The target is a PEP-utilizing family enzyme from Actinomycetes.

Target sequence: MPDKPIATGVACSKGIATGPVRLVRGVADFAAVRPGDVIVCRTTDPSWTVLFGLAAAVVTETGGILCHAAIVAREYGIPAVVAAEGAMAALENHRTVSVDGTRGRVYAALGFDGKA

Starting minibinder sequence: GKMEELEEEIDEMVEEVESMPRMDRETVRTMRRVRRGFREIRELLEDDDESEPFKALQELIRNLMRDVREEMRELRRQ

In silico complex, binder last:
């Protein structure tokens, strides 16, 4: 492997995107999501589809290539990695990450504060 | 009900941003995706205005639309 990813999972929607980490644990976190965020969550259900419209990329801890998150990500053309067990813990201390949905990997990005 | 009203607000904003040639293309794409996603969720939730998912989505979408209105206002100043 040429790189050392901070999370790995199932490649389910191709492409590479970089953005601020947005942990979403449930509906209480929905309002904090901003356009361009990388949404990181344990699982999703259909009610979360609107969030994907804002996302630069999606990372989930559960699911598979035919799960709802994977299907929607492919429809919207955004990179996604699902079944990335432990991803919420792995990513919570990173301000910005790069999601490689083609290879199923997430990498740290040297980012500046999103406001600066 | 409230979901129908929100969908109408989203539809109007999509039409407005689509009519502005200088609008950021990512903003237009985001609004189109939000419209599509909300239409799907509205069908799923069968207009249950009191559900927690709807209340949370309403807040998210209104925050987004407030930001888009600010972007439109900035373009008009230029």
């Amino acid at each position: 492997m040429p790189d050392k990813p901070i999370a790995t999972g199932v490649a389910c929607s191709k492409g590479i995107a970089t953005g601020p980490v947005r942990l979403v644990r449930g509906v209480a976190d929905f309002a904090a999501v901003r356009p361009g965020d990388v949404i990181v969550c344990r699982t999703t259900d259909p009610s979360w589809t609107v969030l994907f419209g804002l996302a630069a990329a999606v990372v989930t801890e559960t699911g598979g290539i035919l799960c709802h998150a994977a299907i929607v990500a492919r429809e919207y053309g955004i990179p996604a990695v699902v079944a990335a067990e432990g991803a919420m813990a792995a990513l919570e201390n990173h301000r910005t990450v790069s999601v490689d949905g083609t290879r199923g990997r997430v990498y740290a990005a040297l980012g500046f504060d999103g406001k600066a | 009900g409230k979901m129908e009203e929100l969908e109408e607000e989203i539809d109007e904003m999509v039409e407005e941003v689509e009519s502005m040639p200088r609008m950021d293309r990512e903003t237009v794409r985001t609004m189109r995706r939000v419209r599509r996603g909300f239409r799907e969720i509205r069908e799923l939730l069968e207009d249950d205005d009191e559900s927690e998912p709807f209340k949370a989505l309403q807040e998210l979408i209104r925050n987004l639309m407030r930001d888009v209105r600010e972007e439109m206002r900035e373009l008009r100043r230029q």

All structures and effects described here are computed, with none measured experimentally.

The first mutant changes the binder's second helix with E40Y and I41N. E40 sits near the like-charged target E75, and I41 rests on target S47. Predicted affinity is essentially unchanged, so the starting design remains the parent sequence. Y40 reaches target H68, while N41 keeps the S47 contact and hydrogen-bonds to the target P46 backbone, without net benefit.

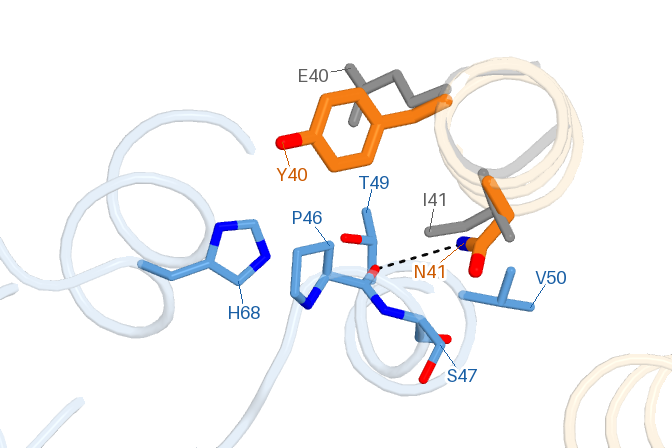
I41N and E40Y near target P46, S47 and H68, with old side chains gray, new ones orange and target residues blue. Dashes in these pictures mark polar contacts in a single prediction; the text goes by what most predictions agree on, which may be fewer bonds.

I41V shortens the same binder side chain on target S47. The modelled interaction gets stronger, and this mutant becomes the parent sequence. V41 still touches S47, so the contacts do not explain the gain, though the smaller residue may fit more comfortably.

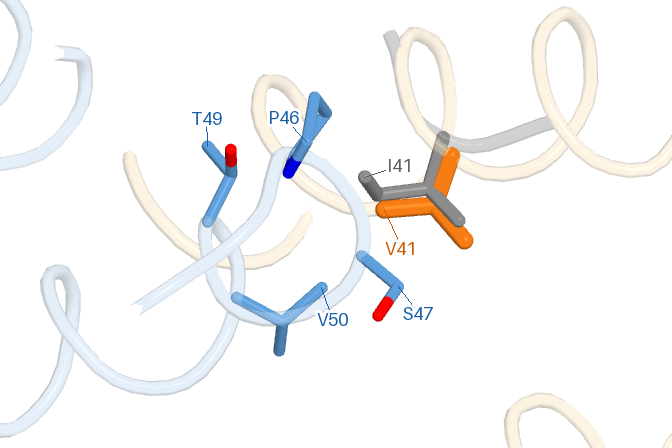
I41V beside target P46, S47, T49 and V50.

In the binder's third helix, E52I replaces a residue lying against target V27, and D67E one that grazes target R34. Predicted binding holds steady, and neither mutation is kept. I52 stays on V27 and E67 has no stable contact, suggesting that extra hydrophobicity here adds little.

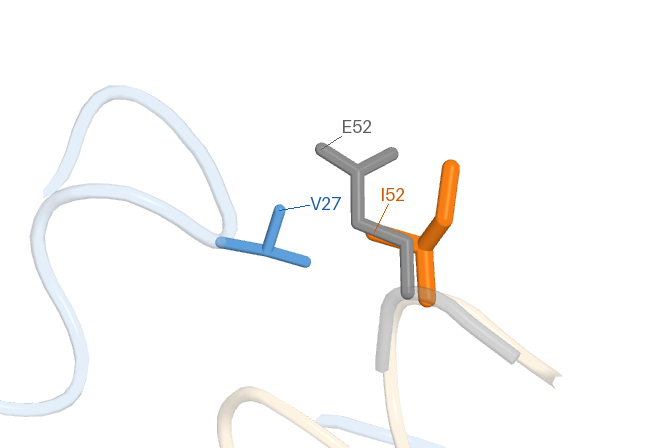
E52I beside target V27.

R33N is paired with E59A. Binder R33 lies against target G53 and Y76 and hydrogen-bonds to the Y76 backbone, while E59 touches target A31. The pair is predicted to destabilize the complex. N33 retains both neighbours, but A59 leaves the interface and binder L60 loses target F30 and A31. Looser packing of the third helix may be responsible.

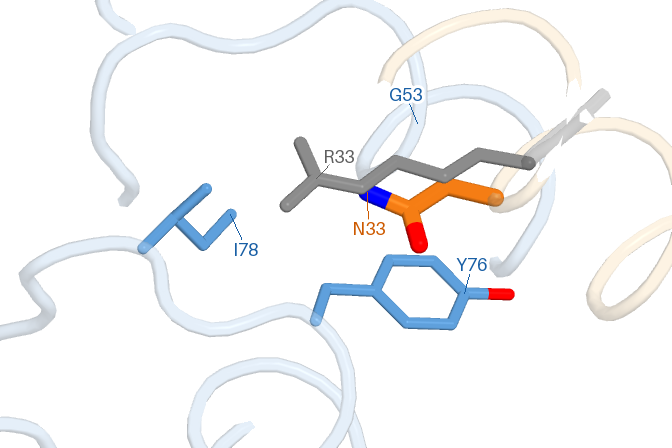
R33N with target G53, Y76 and I78.

V34F enlarges a binder residue resting on target V50. Predicted affinity decreases. F34 also reaches target L54 and other contacts appear, but binder R33 shifts its hydrogen bond from the backbone of target Y76 to that of G53, and binder I61 loses target V50. The ring probably displaces the helices.

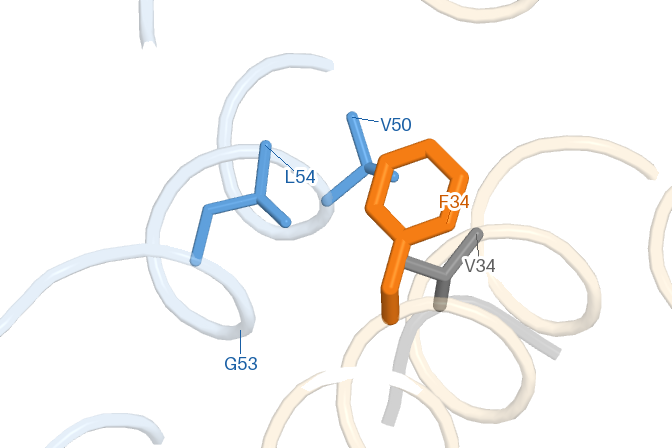
V34F with target V50, G53 and L54.

L57F and L60F make two binder leucines aromatic. L57 contacts target F30 and V50, and L60 nestles among target F30, A31, V33 and L54. The modelled interaction gets much weaker. No reliable bound structure emerges, possibly because this hydrophobic patch lacks room for one or both rings.

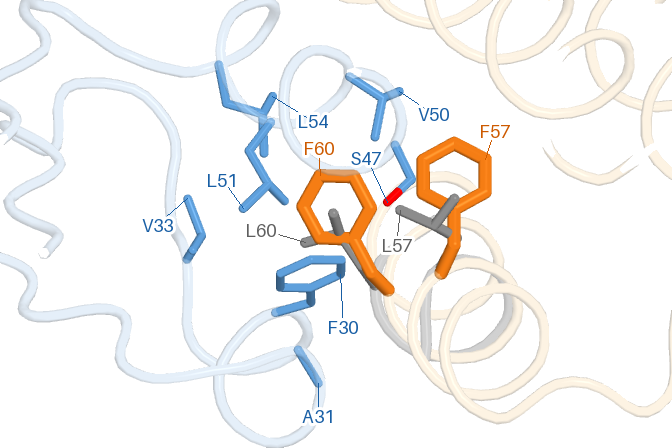
L57F and L60F among target F30, A31, V33, V50 and L54.

The next mutant combines R36V and E59D. Binder R36 forms a salt bridge with target E75 and leans on target Y76, while E59 meets target A31. These mutations are predicted to diminish binding. V36 only brushes Y76 and D59 has no lasting contact. The missing salt bridge is a plausible cause, although the two effects cannot be separated.

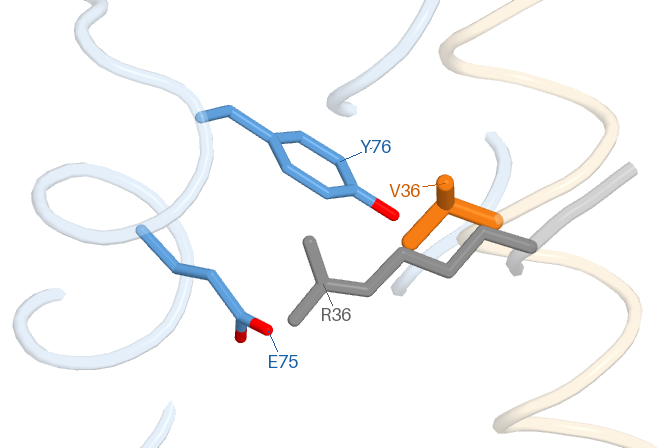
R36V beside target E75 and Y76.

G37E puts a charged side chain on a binder glycine that lightly touches target T49, V50 and Y76. Predicted affinity decreases sharply. The binder can no longer be placed with confidence, most likely because glutamate is too large and too costly to bury in this narrow space.

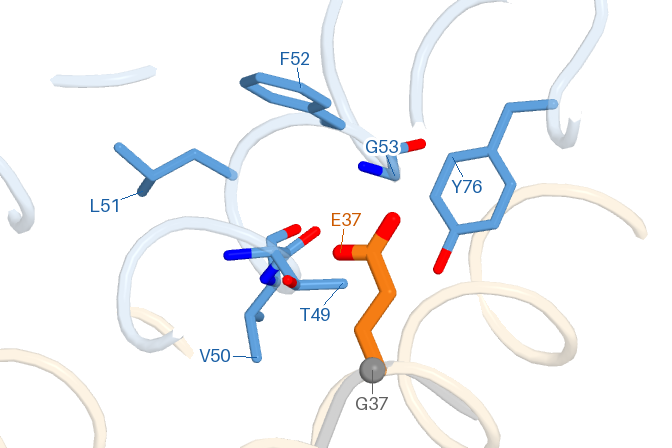
G37E, overlaid on the parent's pose, with target T49, V50, G53 and Y76.

R36K alters the binder arginine that engages target E75 and Y76, and A56I enlarges a residue against target V27 and F30. Together they are predicted to destabilize the complex severely. There is no trustworthy pose to inspect. Isoleucine may crowd the target, or lysine may substitute poorly for arginine's flat, branched tip.

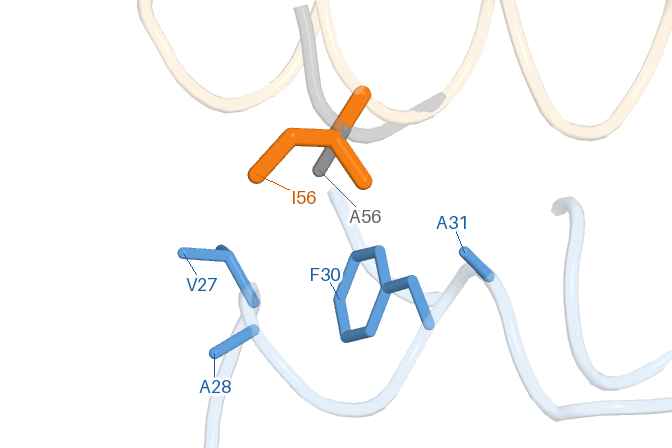
A56I with target V27, A28, F30 and A31.

R33L replaces the binder's hydrogen-bonding arginine at target G53 and Y76, while P53N replaces a proline skimming target V27 and S47. The modelled interaction is about as strong as before, and the parent sequence stays. L33 keeps the packing, N53 hydrogen-bonds to S47, and binder R29 takes over the bond to the Y76 backbone, perhaps compensating for the lost arginine.

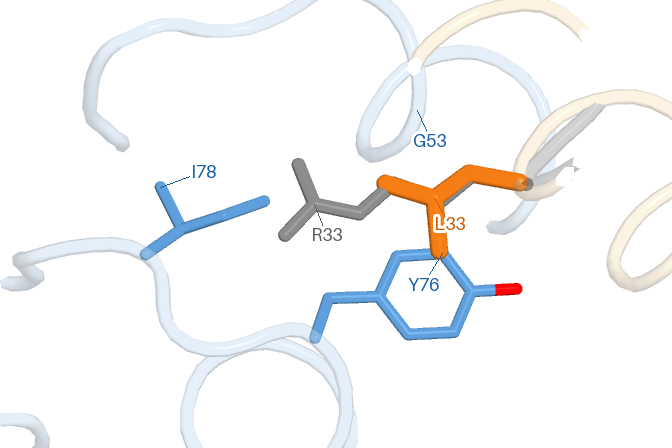
R33L with target G53, Y76 and I78.

L60K introduces a charge at the binder position surrounded by target F30, A31, V33 and L54. This single mutation is predicted to diminish binding greatly. No dependable complex forms, consistent with a nonpolar pocket that offers lysine nothing in exchange for shedding its water.

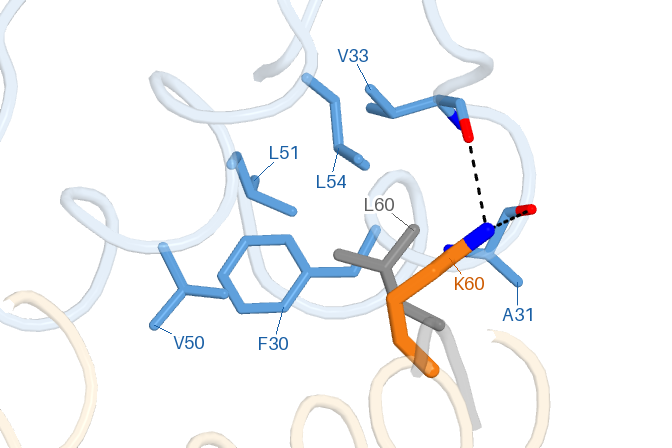
L60K among target F30, A31, V33 and L54.

R33Q, F38Y, L60F and N63S come together. Binder R33 contacts target G53 and Y76, L60 fills the pocket by target F30, and F38 and N63 graze target V50 and A31, respectively. A large decrease in predicted affinity follows, with the binding geometry left uncertain. L60F is a suspect because both mutants containing it fare badly, but neither isolates it.

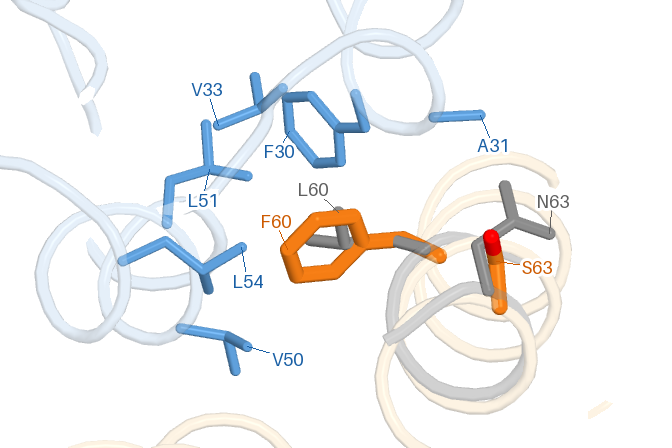
L60F and N63S, overlaid on the parent's pose, with target F30, A31, V33 and L54.

Another mutant carries G37A, E40Y, A56G and E70R. Binder G37 just reaches target T49, V50 and Y76, E40 brushes target T49, A56 rests on target V27 and F30, and E70 has no stable partner. The combination is predicted to boost binding and becomes the parent sequence.

A37 now sits snugly against T49, V50 and Y76, and Y40 covers target P46 and T49. G56 makes only light contact and R70 has no steady one. Binder N63 gains a hydrogen bond to the backbone of target A31, a residue that binder L60 no longer touches. A methyl group plausibly fills the space at position 37 that could not take glutamate, but no mutation can be credited alone, and E40Y brought no gain when paired with I41N.

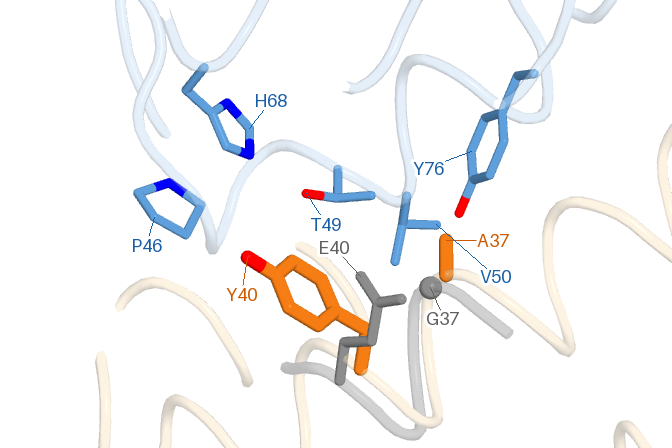
G37A and E40Y with target P46, T49, V50, H68 and Y76.

R36L and N63M replace the binder residues that form the salt bridge to target E75 and the hydrogen bond to target A31. The modelled interaction gets far weaker. L36 loses touch with the target, and M63 merely rests on A31. Both polar links are gone, and the decline with valine, lysine and leucine at position 36 points toward arginine, although each came with another mutation.

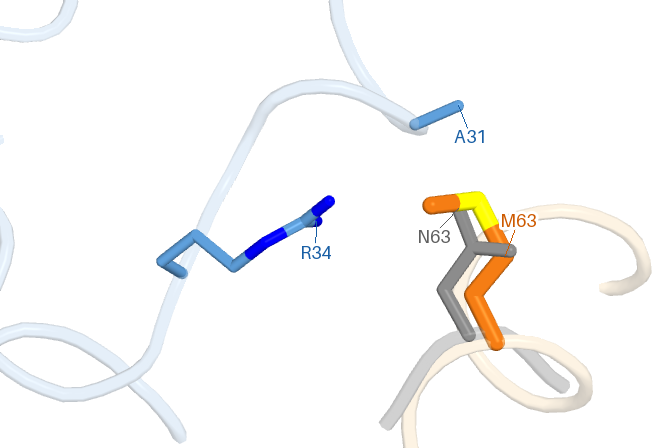
N63M beside target A31 and R34.

E7Q in the binder's first helix and R22G in the following loop change residues with no persistent target contact. Predicted affinity increases, and both join the parent sequence. Neither new residue engages the target, so the contacts offer no explanation. An effect on the binder's own conformation is possible.

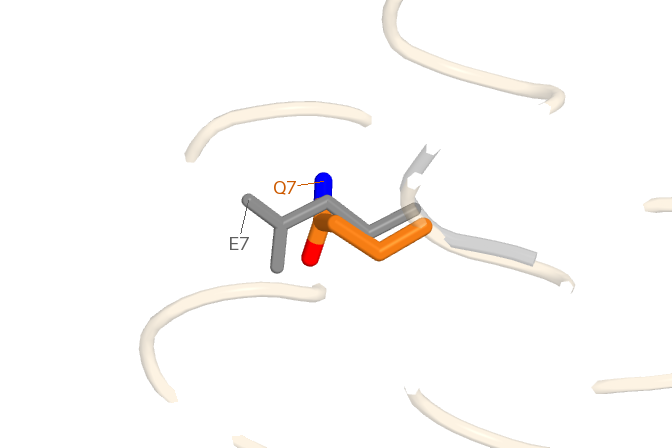
E7Q, with no target residue close enough to draw.

E46Q, in a binder loop, and V68T, in the third helix, also affect positions outside the interface. This mutant is predicted to stabilize the complex and is adopted as the parent sequence. Q46 and T68 make no stable target contacts either. Removing a negative charge might help indirectly, but the cause is unresolved.

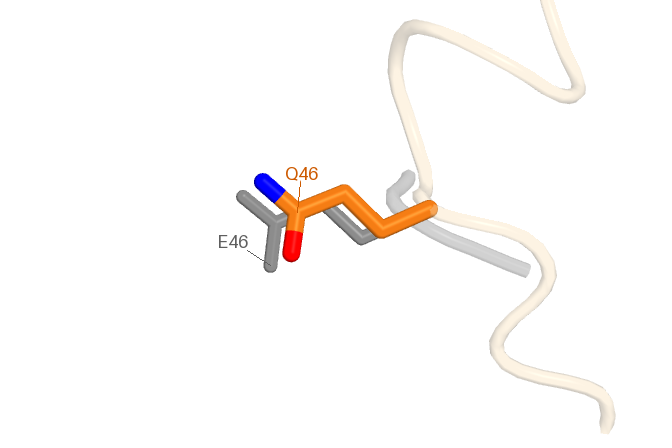
E46Q, with no target residue within drawing range.

T30I, Y40E, V41F and P53E are tested together. Binder T30 touches target L54, Y40 covers target P46 and T49, and V41 and P53 meet target S47. Predicted affinity decreases steeply. I30 moves to target P35, E40 disengages, F41 stays on S47, and binder V34 loses target V50. E53 touches target V27 and S47 but approaches the negatively charged target D45. Lost packing and charge repulsion may both contribute.

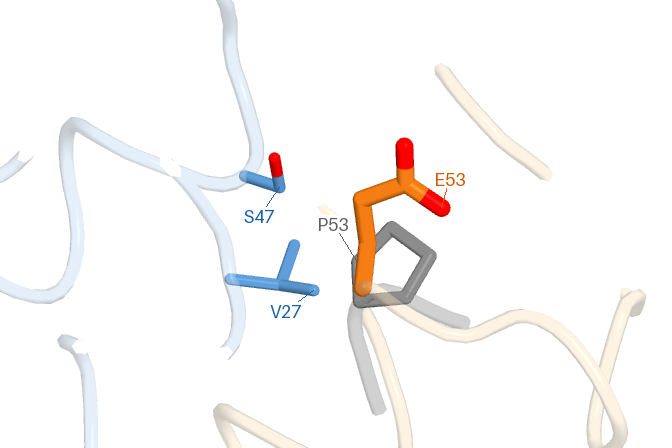
P53E beside target V27 and S47.

E8D shortens an acidic residue in the binder's first helix that has no regular target partner. Predicted binding is much the same, and the mutation is not retained. D8 also stays out of the interface and keeps the charge, which probably accounts for the neutral result.

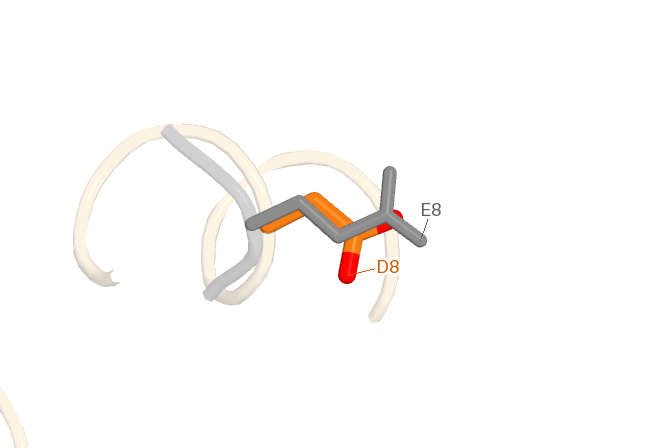
E8D, with no target residue near enough to show.

T30I and R33N change the binder residues lying on target L54 and G53, with R33 also bonded to the target Y76 backbone. The modelled interaction gets weaker, so the parent sequence stands. I30 touches target P35 and L54, and N33 touches G53 and Y76 without the hydrogen bond. The added packing may not repay that loss, which binder R29 appeared to cover in the R33L mutant.

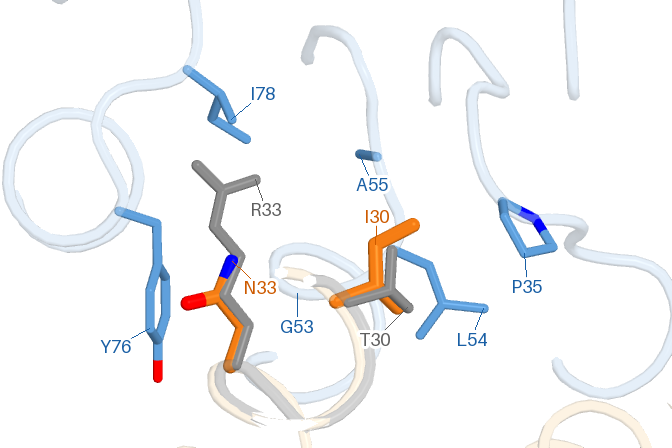
R33N and T30I with target P35, G53, L54 and Y76.

The best design carries E7Q, R22G, G37A, E40Y, I41V, E46Q, A56G, V68T and E70R, and its predicted affinity is far higher than that of the starting binder.

Final sequence: GKMEELQEEIDEMVEEVESMPGMDRETVRTMRRVRRAFRYVRELLQDDDESEPFKGLQELIRNLMRDTRREMRELRRQ

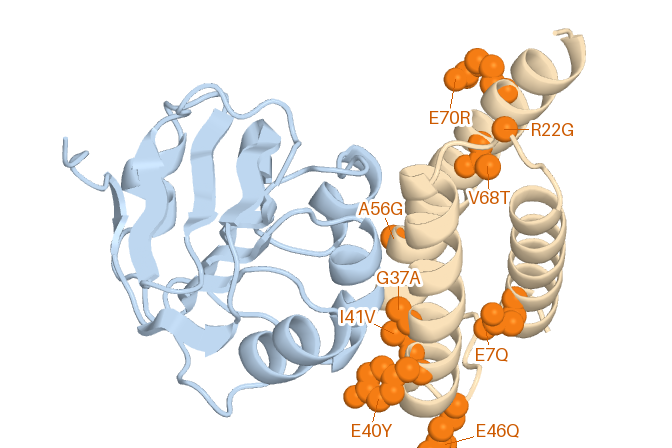
The final complex, with the target pale blue, the binder pale orange and side chains that differ from the start as orange spheres.

The predictions favor a binder whose second and third helices present closely fitting nonpolar side chains. Binder L57 and L60 cover the patch formed by target F30, V33, V50 and L54, while binder V34, F38 and I61 gather around target V50. Valine is preferred to isoleucine at binder position 41, the only gain traced to a single mutation. Alanine at 37 and tyrosine at 40 appear to suit the surface around target T49, although their benefit is seen only in combination with other changes.

Around this core, the favored polar contacts run from binder R36 to target E75, from binder R33 to the target Y76 backbone, and from binder N63 to the target A31 backbone. The clearest things to avoid are glutamate at binder position 37, lysine at 60 and phenylalanine at 34. Combined mutants also argue, less directly, against extra bulk at 56, 57 or 60, replacing R36, asparagine at 33, and an acid near target D45. Positions outside the interface can raise predicted affinity too, for reasons the contacts do not reveal.